The starting design is a 117-residue nanobody modelled against a metal-binding protein from Actinomycetota. Structures and outcomes alike are computed, not measured, with binding judged from the predicted interfaces.

Target sequence: MASPLLINIIEMTRRAGTLKDIEITIPVSTFGFADKRLDDETEIEIALQLESINGGIIVQGTVTGKSQLLCGRCLRNIEYANVASIDELYQRMPDNPDAYPIVGESLDLQPMVREMVLLSLPDTPLCKADCLGLCPQCGADLESAPCGCQAQRFDERWAILDQLREELN

Starting design: QLQLVESGGGLVQAGGSMRLSCAASGFTGLNYMGWHRQAPGKQRELVAKIFDGTITYDDSVKGRFTISRDNTKNTVYLQMNSLKVEDTAVYYCAASEISGPVTERYWGQGTQVTVSS

Structure prediction before any mutation:
């Protein structure tokens, strides 16, 4: 069975300016990411337009995934929609280090899509921009059930620093 | 050479009828043919399609439009009856090969349909 990510382009290359729209919905597991931010049970949606030009194929569009991530502060589960914009060039004899190679009669989308999905993932996801997170002492969710642990300890340290400043004057 | 050629558009009075055709040449393996339309300032939208023999219509055209396909000529038709001014648009033929998770789609150049009151 041919890979769904191998797109035959022989008919396109017969005439420059030929356009083809590609839509693929495929499991994350197809790419072998081995990245905890990506759930192999989810799917990646690929929507691309291919345009033949002299010397290559232009590939433009989007790649969309859904990820189950933990908030970096409060550890709440976040369902995150990651979208990568695609604007890439494929050539038989790449003269540009950013171009992908065309081998034979097909365009292999897998290495390009794999790279773009990984680049679209956030480094430090948050459930909201001003998330208060968890108490480092007791693990309380400071947004929904705040504790008093940090406030009392900070007050003691502040009092000590005030005393030191006064002694040094 | 891959081609989709639409024909049959033009000017028609409201309440009238028009038939569009789209001939596909150079394709093998098409299992989807259909019609989309784009009114000025709007996005292209599905009108009718045939996918593996299953026919689907947009709600706005049900009962008025009929899609059919002649597989021996690789040609799809859209019979449009009881035309309304709201049906004025450029009508595009779409041809696709849908294979498992993959859709490859080609578009025609479009044909203008204008419905006058």
């Amino acid at each position: 069975m041919a890979s769904p990510l191998l797109i035959n382009i022989i008919e396109m290359t017969r005439r420059a300016g030929t356009l083809k729209d590609i839509e693929i919905t495929i499991p994350v597991s197809t790419f072998g990411f081995a990245d905890k931010r990506l759930d192999d049970e989810t799917e990646i949606e690929i929507a691309l337009q291919l345009e033949s030009i002299n010397g290559g194929i232009i590939v433009q569009g989007t790649v969309t995934g859904k990820s189950q991530l933990l908030c970096g502060r409060c550890l709440r589960n976040i369902e995150y929609a990651n979208v990568a914009s695609i604007d890439e060039l494929y050539q038989r004899m790449p003269d540009n280090p950013d171009a992908y190679p065309i081998v034979g009669e097909s365009l292999d989308l897998q290495p390009m899509v794999r790279e773009m999905v990984l680049l679209s993932l956030p480094d430090t996801p948050l459930c909201k921009a001003d998330c208060l997170g968890l108490c480092p002492q007791c693990g309380a969710d400071l947004e929904s059930a705040p504790c008093g642990c940090q406030a009392q300890r900070f007050d003691e340290r502040w009092a000590i620093l005030d005393q030191l400043r006064e002694e040094l004057n | 050479q891959l081609q989709l050629v639409e024909s049959g558009g033009g000017l028609v009075q409201a309440g009238g009828s028009m038939r569009l055709s789209c001939a596909a040449s150079g394709f093998t393996g098409l299992n989807y043919m259909g019609w989309h339309r784009q009114a000025p300032g709007k996005q292209r939208e599905l009108v009718a399609k045939i996918f593996d023999g299953t026919i689907t219509y947009d709600d706005s055209v049900k009962g008025r439009f009929t899609i059919s396909r002649d597989n021996t000529k690789n040609t799809v038709y859209l019979q449009m009856n009881s035309l309304k001014v709201e049906d004025t648009a450029v009508y595009y033929c779409a041809a696709s090969e849908i294979s498992g998770p993959v859709t490859e789609r080609y578009w025609g150049q479009g044909t203008q349909v204008t419905v006058s009151s």

Numbering is sequential along each chain and follows no antibody scheme. The binder's CDR3 lies alongside a target strand, with backbone hydrogen bonds joining binder P101, T103 and R105 to target T25, E23 and D21, respectively. Binder P101 and V102 rest against target P4, and V102 also meets I24. Binder E104 and Y106 converge on target K20. From the framework, W107 hydrogen-bonds to target D21 and L2 touches target E11, in a helix.

Each step makes a substitution in the best design so far, called the template.

## Step 1: position 105

R to N at position 105 shortens a residue whose backbone pairs with target D21. Applied to this binder, it yields a far looser predicted binder of the target.

The variant has no reliable placement. Asparagine is less inclined to form strands and carries no positive charge, either of which may matter beside this acidic stretch of the target.

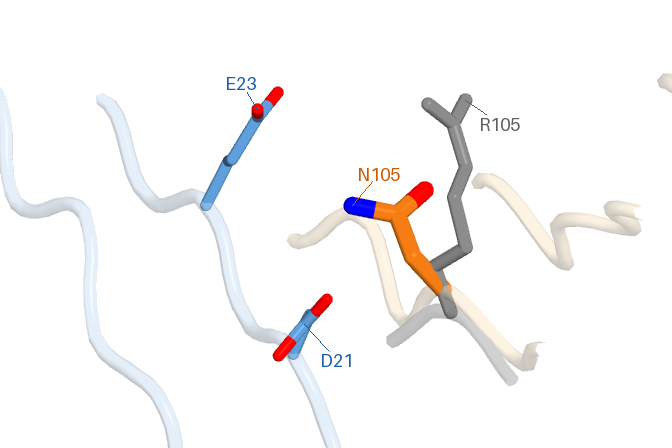
R to N at position 105, with the old side chain gray, the new one orange, and target D21 and E23 blue. Throughout, dashed lines are the polar contacts of just the one model drawn; a bond that most other predictions lack is treated as absent in the text.

## Step 2: position 104

E to M at position 104 replaces a glutamate that lies against target K20 and I22 and forms a salt bridge with the lysine. Set against the template, the variant shows greatly inferior predicted binding.

No convincing complex emerges. Methionine is long enough for packing but uncharged, so the missing salt bridge is a likely cause.

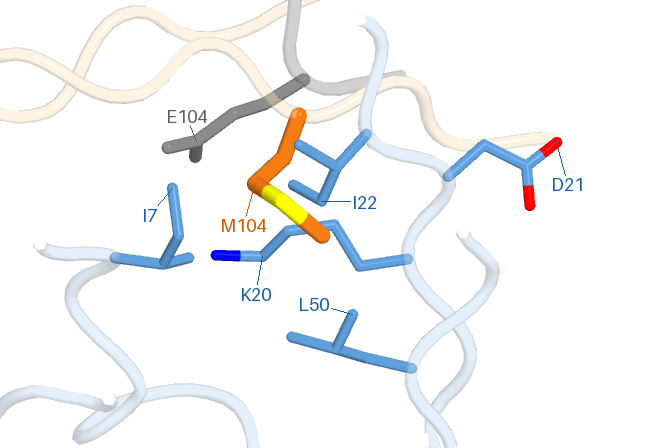
E to M at position 104, laid onto the template pose near target I7, K20 and I22.

## Step 3: position 104

E to R at position 104 reverses the charge of the residue paired with target K20. Its effect on binding is computed, and the call is strongly unfavorable.

The binder's position becomes uncertain. Arginine would put a positive charge beside the lysine, plausibly turning attraction into repulsion.

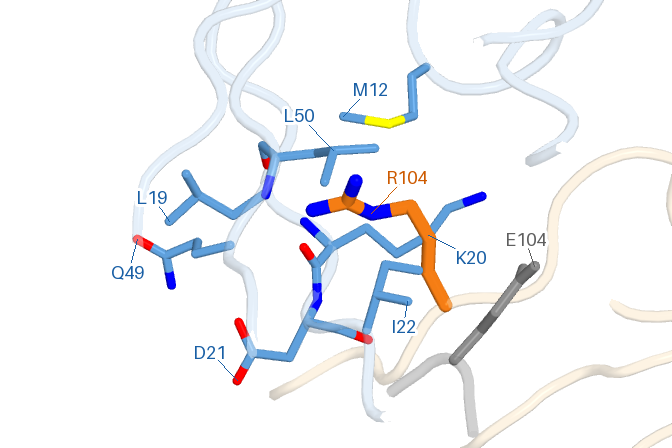
E to R at position 104, laid onto the template pose near target L19, K20 and I22.

## Step 4: position 101

P to G at position 101 removes a ring that touches target P4, at a residue whose backbone bonds to target T25. The substitution is predicted to hurt binding severely.

No dependable pose remains. Glycine offers no side chain for packing and frees a backbone that proline restrains, which may make CDR3 harder to hold in place.

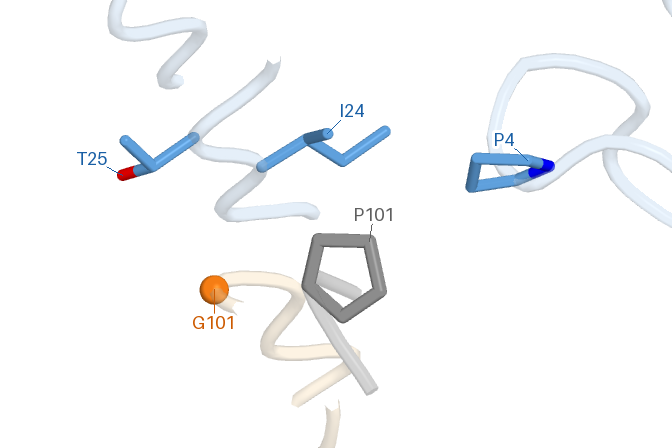
P to G at position 101, with target P4, I24 and T25.

## Step 5: position 106

Y to N at position 106 exchanges a tyrosine that both lies against target K20 and hydrogen-bonds to it. For this variant, modelled association is heavily disfavored relative to the template.

The complex is too uncertain to assign contacts. Asparagine can form hydrogen bonds, but probably lacks the reach and broad surface that an aromatic ring presents to lysine.

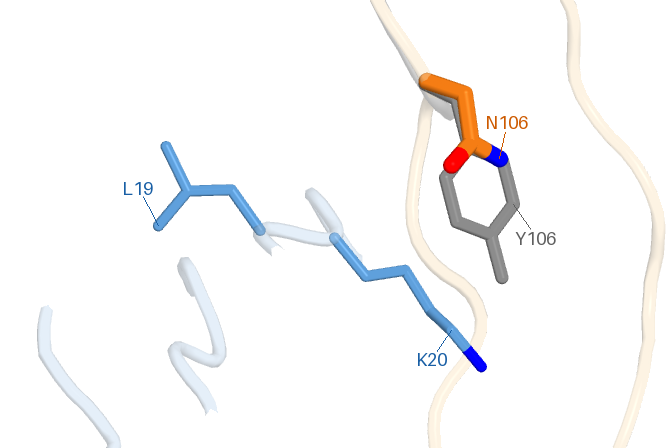
Y to N at position 106, laid onto the template pose beside target L19 and K20.

## Step 6: position 29

G to N at position 29 adds a side chain in CDR1, at a site with no consistent target contact. It yields a tighter predicted binder, and the variant becomes the template.

N29 makes no lasting contact either, and binder E104 loses its packing against target I22. The contacts do not explain the gain, though an effect on loop shape is possible.

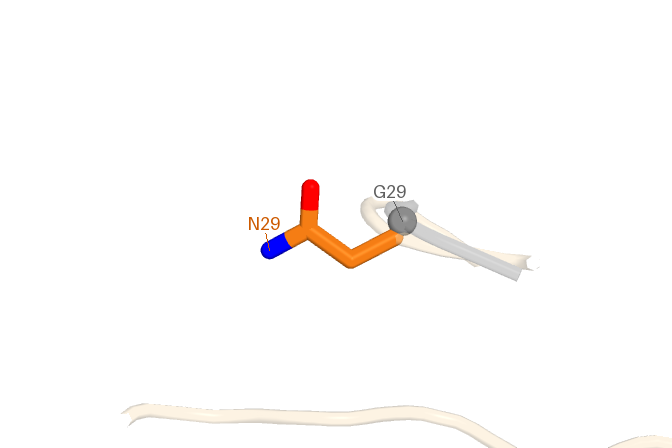
G to N at position 29, with the earlier binder laid onto the variant's pose and no target residue close enough to draw.

## Step 7: position 104

E to D at position 104 keeps the charge but shortens the side chain that touches target K20 and forms the salt bridge. Compared with the N29 template, its predicted binding is far inferior.

The variant cannot be placed with confidence. Negative charge alone appears insufficient, and glutamate's extra methylene may be needed to reach the lysine.

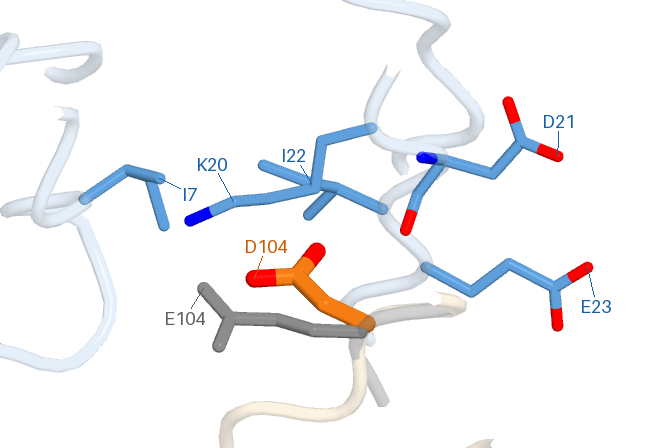
E to D at position 104, laid onto the template pose near target K20, D21 and I22.

## Step 8: position 105

R to N at position 105 is now made in the N29 template, where the arginine rests on target D21 as well as pairing with its backbone. The computed call on binding is strongly unfavorable.

As in step 1, no reliable arrangement appears. N29 evidently does not compensate for what is lost with the arginine.

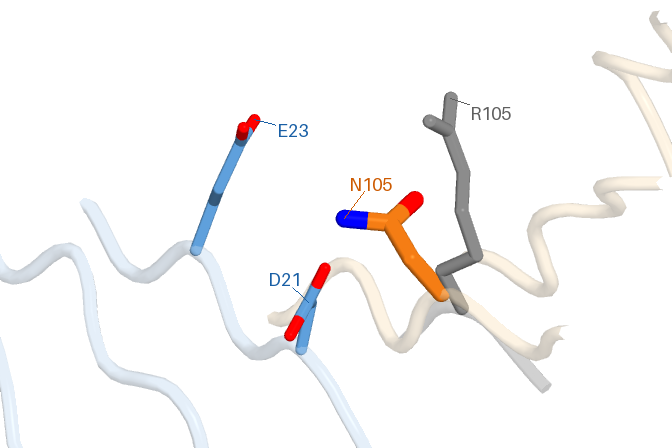
R to N at position 105, with target D21 and E23.

## Step 9: position 105

R to G at position 105 removes the whole side chain from the residue packed and paired with target D21. In the model, this greatly hurts binding.

The pose is again unresolved. Glycine, like asparagine, could in principle make the backbone bond, so both results suggest that the side chain contributes through packing, charge or strand preference.

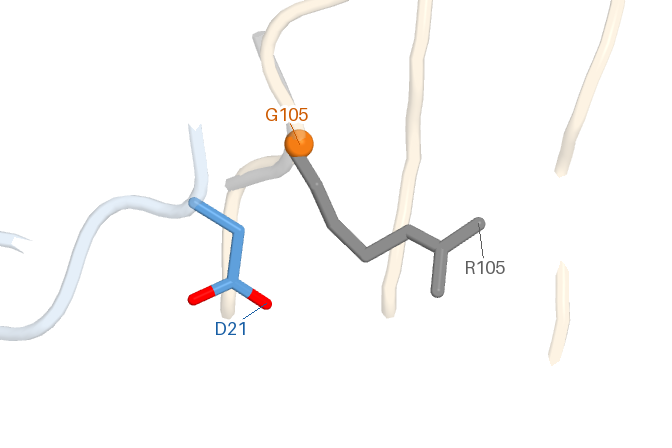
R to G at position 105, laid onto the template pose beside target D21.

## Step 10: position 96

S to D at position 96 places a negative charge near the start of CDR3, where serine has no persistent contact with the target. Predicted association is strongly favored over the template, and D96 is carried forward with N29.

D96 itself has no steady partner on the target. However, the hydrogen bond from binder Y106 to target K20, also seen in the starting design, is regained. Aspartate may help organize CDR3, although the contacts alone do not establish why the gain is so large.

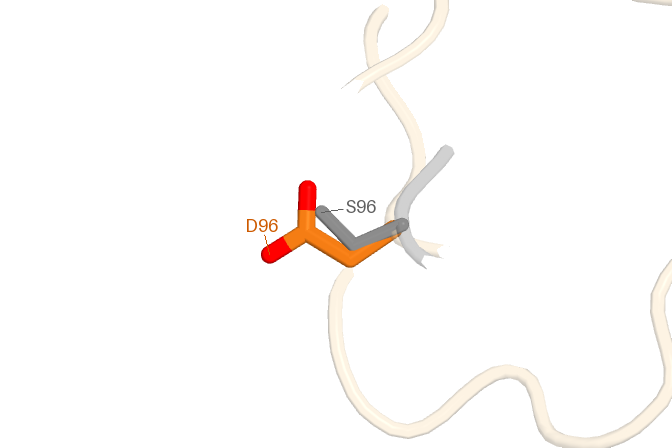
S to D at position 96, with no target residue close enough to draw.

## Step 11: position 103

T to N at position 103 alters the middle of the paired segment, where the backbone bonds to target E23. The result is a much looser predicted binder than the template carrying N29 and D96.

The binder shifts, and N103 instead touches target I78 and Y80 and makes a backbone hydrogen bond with L126. Threonine's branched side chain favors extended backbones, so it probably supports the original pairing better than asparagine does.

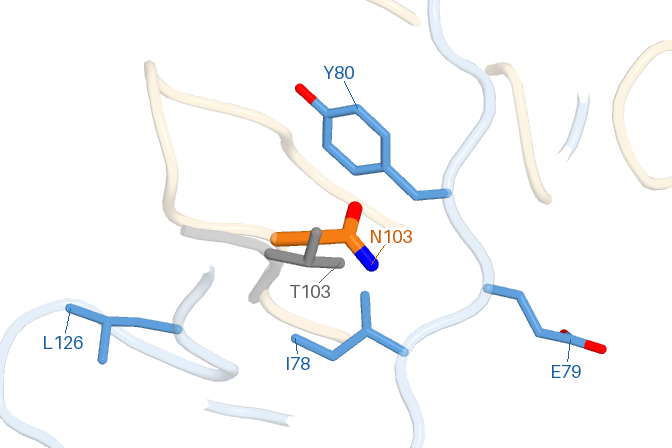
T to N at position 103, with the earlier binder laid onto the variant's pose near target I78, Y80 and L126.

## Step 12: position 104

E to I at position 104 puts a branched hydrophobic residue in place of the salt-bridge partner of target K20. Set against the template, its modelled binding is inferior.

The pose moves, I104 lies against target R73, and binder Y106 loses its hydrogen bond to K20. The penalty is milder than for the earlier substitutions here, but the altered pose suggests that isoleucine does not take over glutamate's role.

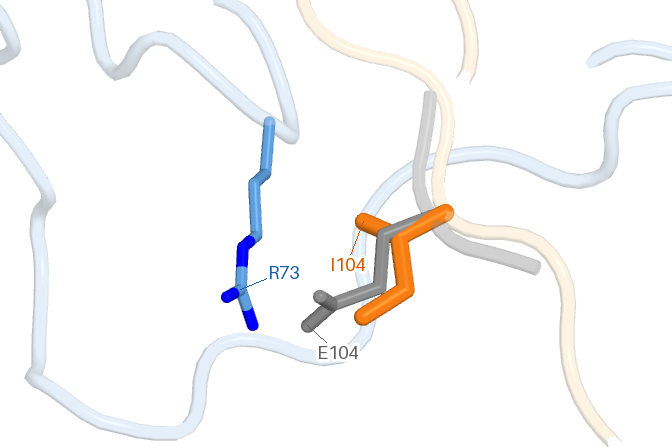
E to I at position 104, with the earlier binder laid onto the variant's pose beside target R73.

## Step 13: position 101

P to R at position 101 introduces a long, charged side chain where proline, in this template, contacts only target P4. The predicted effect on binding is strongly unfavorable.

No trustworthy placement is found. Since glycine also fares badly, the likely common cause is loss of proline's rigidity and compact packing.

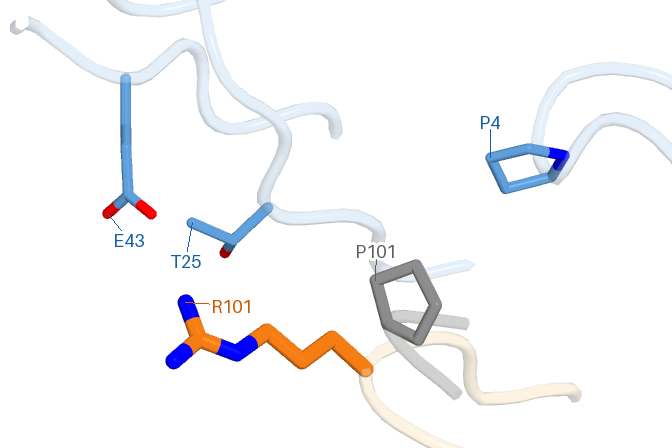
P to R at position 101, laid onto the template pose near target P4, T25 and E43.

## Step 14: position 102

V to Y at position 102 enlarges a residue nestled against target P4 and I24. The substitution is computed to hurt binding badly.

The model settles on no clear complex. A broad, rigid ring may be difficult to accommodate on the nonpolar patch that valine occupies.

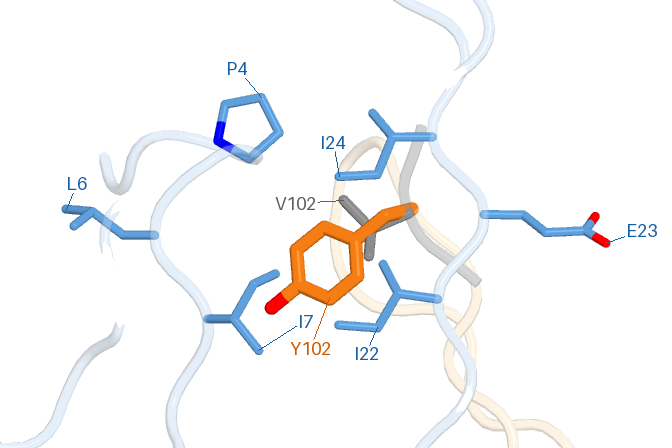
V to Y at position 102, laid onto the template pose near target P4, I7, I22 and I24.

## Step 15: position 104

E to R at position 104 repeats the charge reversal opposite target K20, now with N29 and D96 present. Predicted association is sharply disfavored relative to the template.

Once more there is no credible pose. The improved template apparently cannot offset replacing a salt bridge with neighboring positive charges.

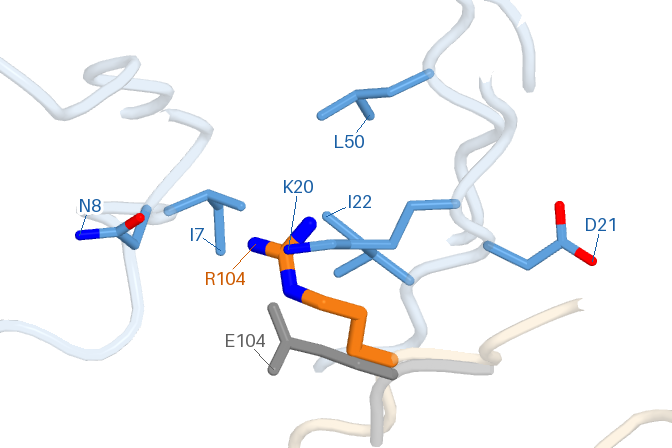
E to R at position 104, laid onto the template pose near target I7, K20 and I22.

## Step 16: position 102

V to R at position 102 brings a long, flexible, charged residue to the contact with target P4 and I24. It yields a binder predicted to be about equivalent to the template, which keeps its valine.

R102 lies along target P4, I7, I22 and I24 and hydrogen-bonds to the backbone of P4 and L6. Unlike tyrosine's ring, its chain can presumably bend to follow the surface. The added contacts bring no net gain, perhaps because ordering and partly desolvating arginine is costly.

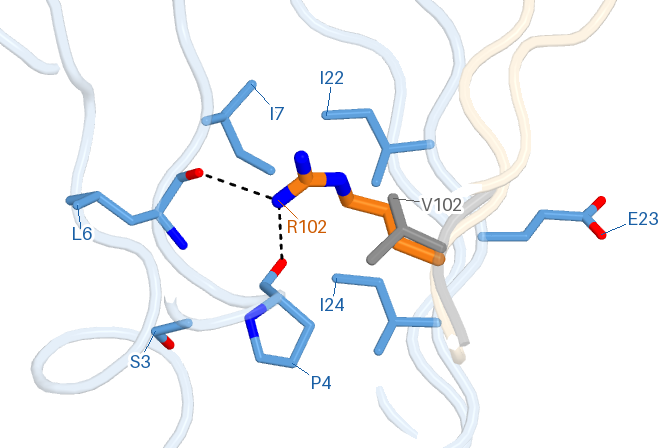
V to R at position 102, with target P4, L6, I7, I22 and I24.

## Step 17: position 101

P to M at position 101 trades the ring touching target P4 for a flexible hydrophobic chain. Beside the template, the variant has inferior predicted binding.

M101 makes a backbone hydrogen bond with target T25 and contacts I26 instead of P4. This alternative packing may explain why methionine costs less than glycine or arginine, while still lacking proline's restraint.

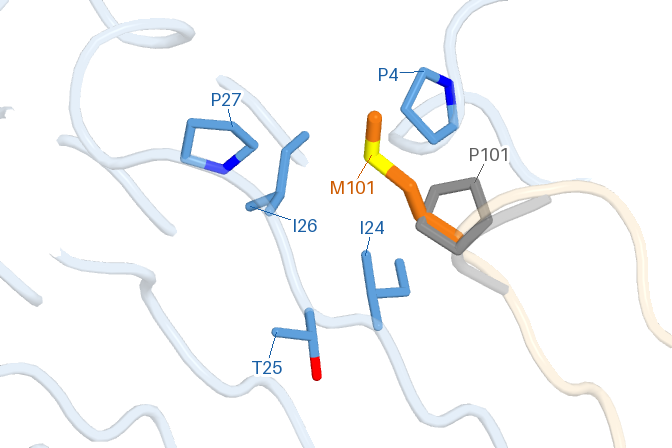
P to M at position 101, with target P4, T25 and I26.

## Step 18: position 104

E to Y at position 104 substitutes an aromatic residue for the glutamate that rests on target K20 and pairs with its charge. The call on predicted binding is strongly unfavorable.

No well-defined complex results. Although tyrosine suits the same lysine from position 106, here it probably adds bulk without replacing the salt bridge.

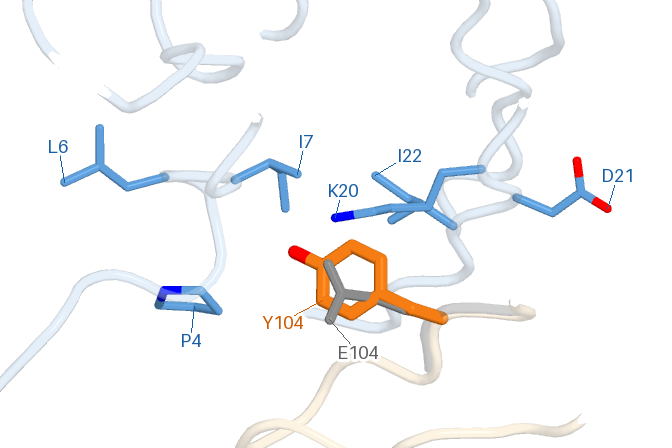
E to Y at position 104, laid onto the template pose near target I7, K20 and I22.

## The best design and the target's preferences

The best design in the series carries G to N at position 29 and S to D at position 96. Its predicted binding is far better than that of the starting design, and its interface is modelled with moderate confidence.

Final design: QLQLVESGGGLVQAGGSMRLSCAASGFTNLNYMGWHRQAPGKQRELVAKIFDGTITYDDSVKGRFTISRDNTKNTVYLQMNSLKVEDTAVYYCAADEISGPVTERYWGQGTQVTVSS

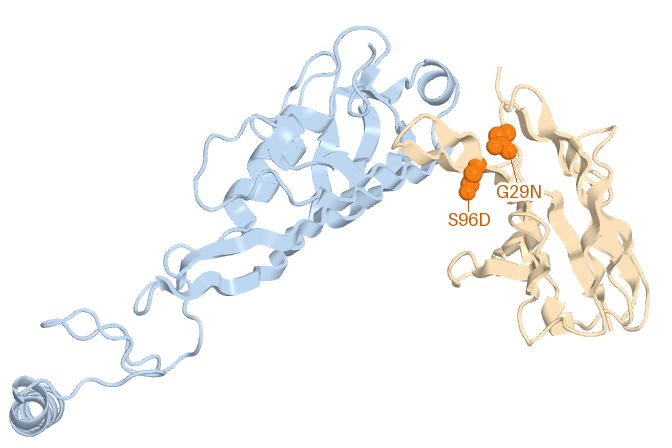
The whole final complex, with the target pale blue, the binder pale orange and the side chains that differ from the start as orange spheres.

The predictions favor a CDR3 that pairs its backbone with the target strand at D21 and E23. Binder T103 and R105 supply those bonds, and both have side chains compatible with an extended conformation. Asparagine at either site, or glycine at 105, is best avoided.

At target K20, the predictions favor a full-length glutamate at binder position 104 and a tyrosine at 106. Shorter, hydrophobic, aromatic and positive replacements at 104 all do worse, as does the small amide of asparagine at 106. Nearby, binder W107 touches target L19 and hydrogen-bonds to D21, though no substitution tests its contribution.

On the nonpolar patch around target P4 and I24, rigid proline is preferred at binder position 101 over methionine, and especially over glycine or arginine. Position 102 accepts compact valine or flexible arginine, but not tyrosine. Overall, the predictions favor preserving these contact residues and accompanying them with N29 and D96, which appear to help indirectly.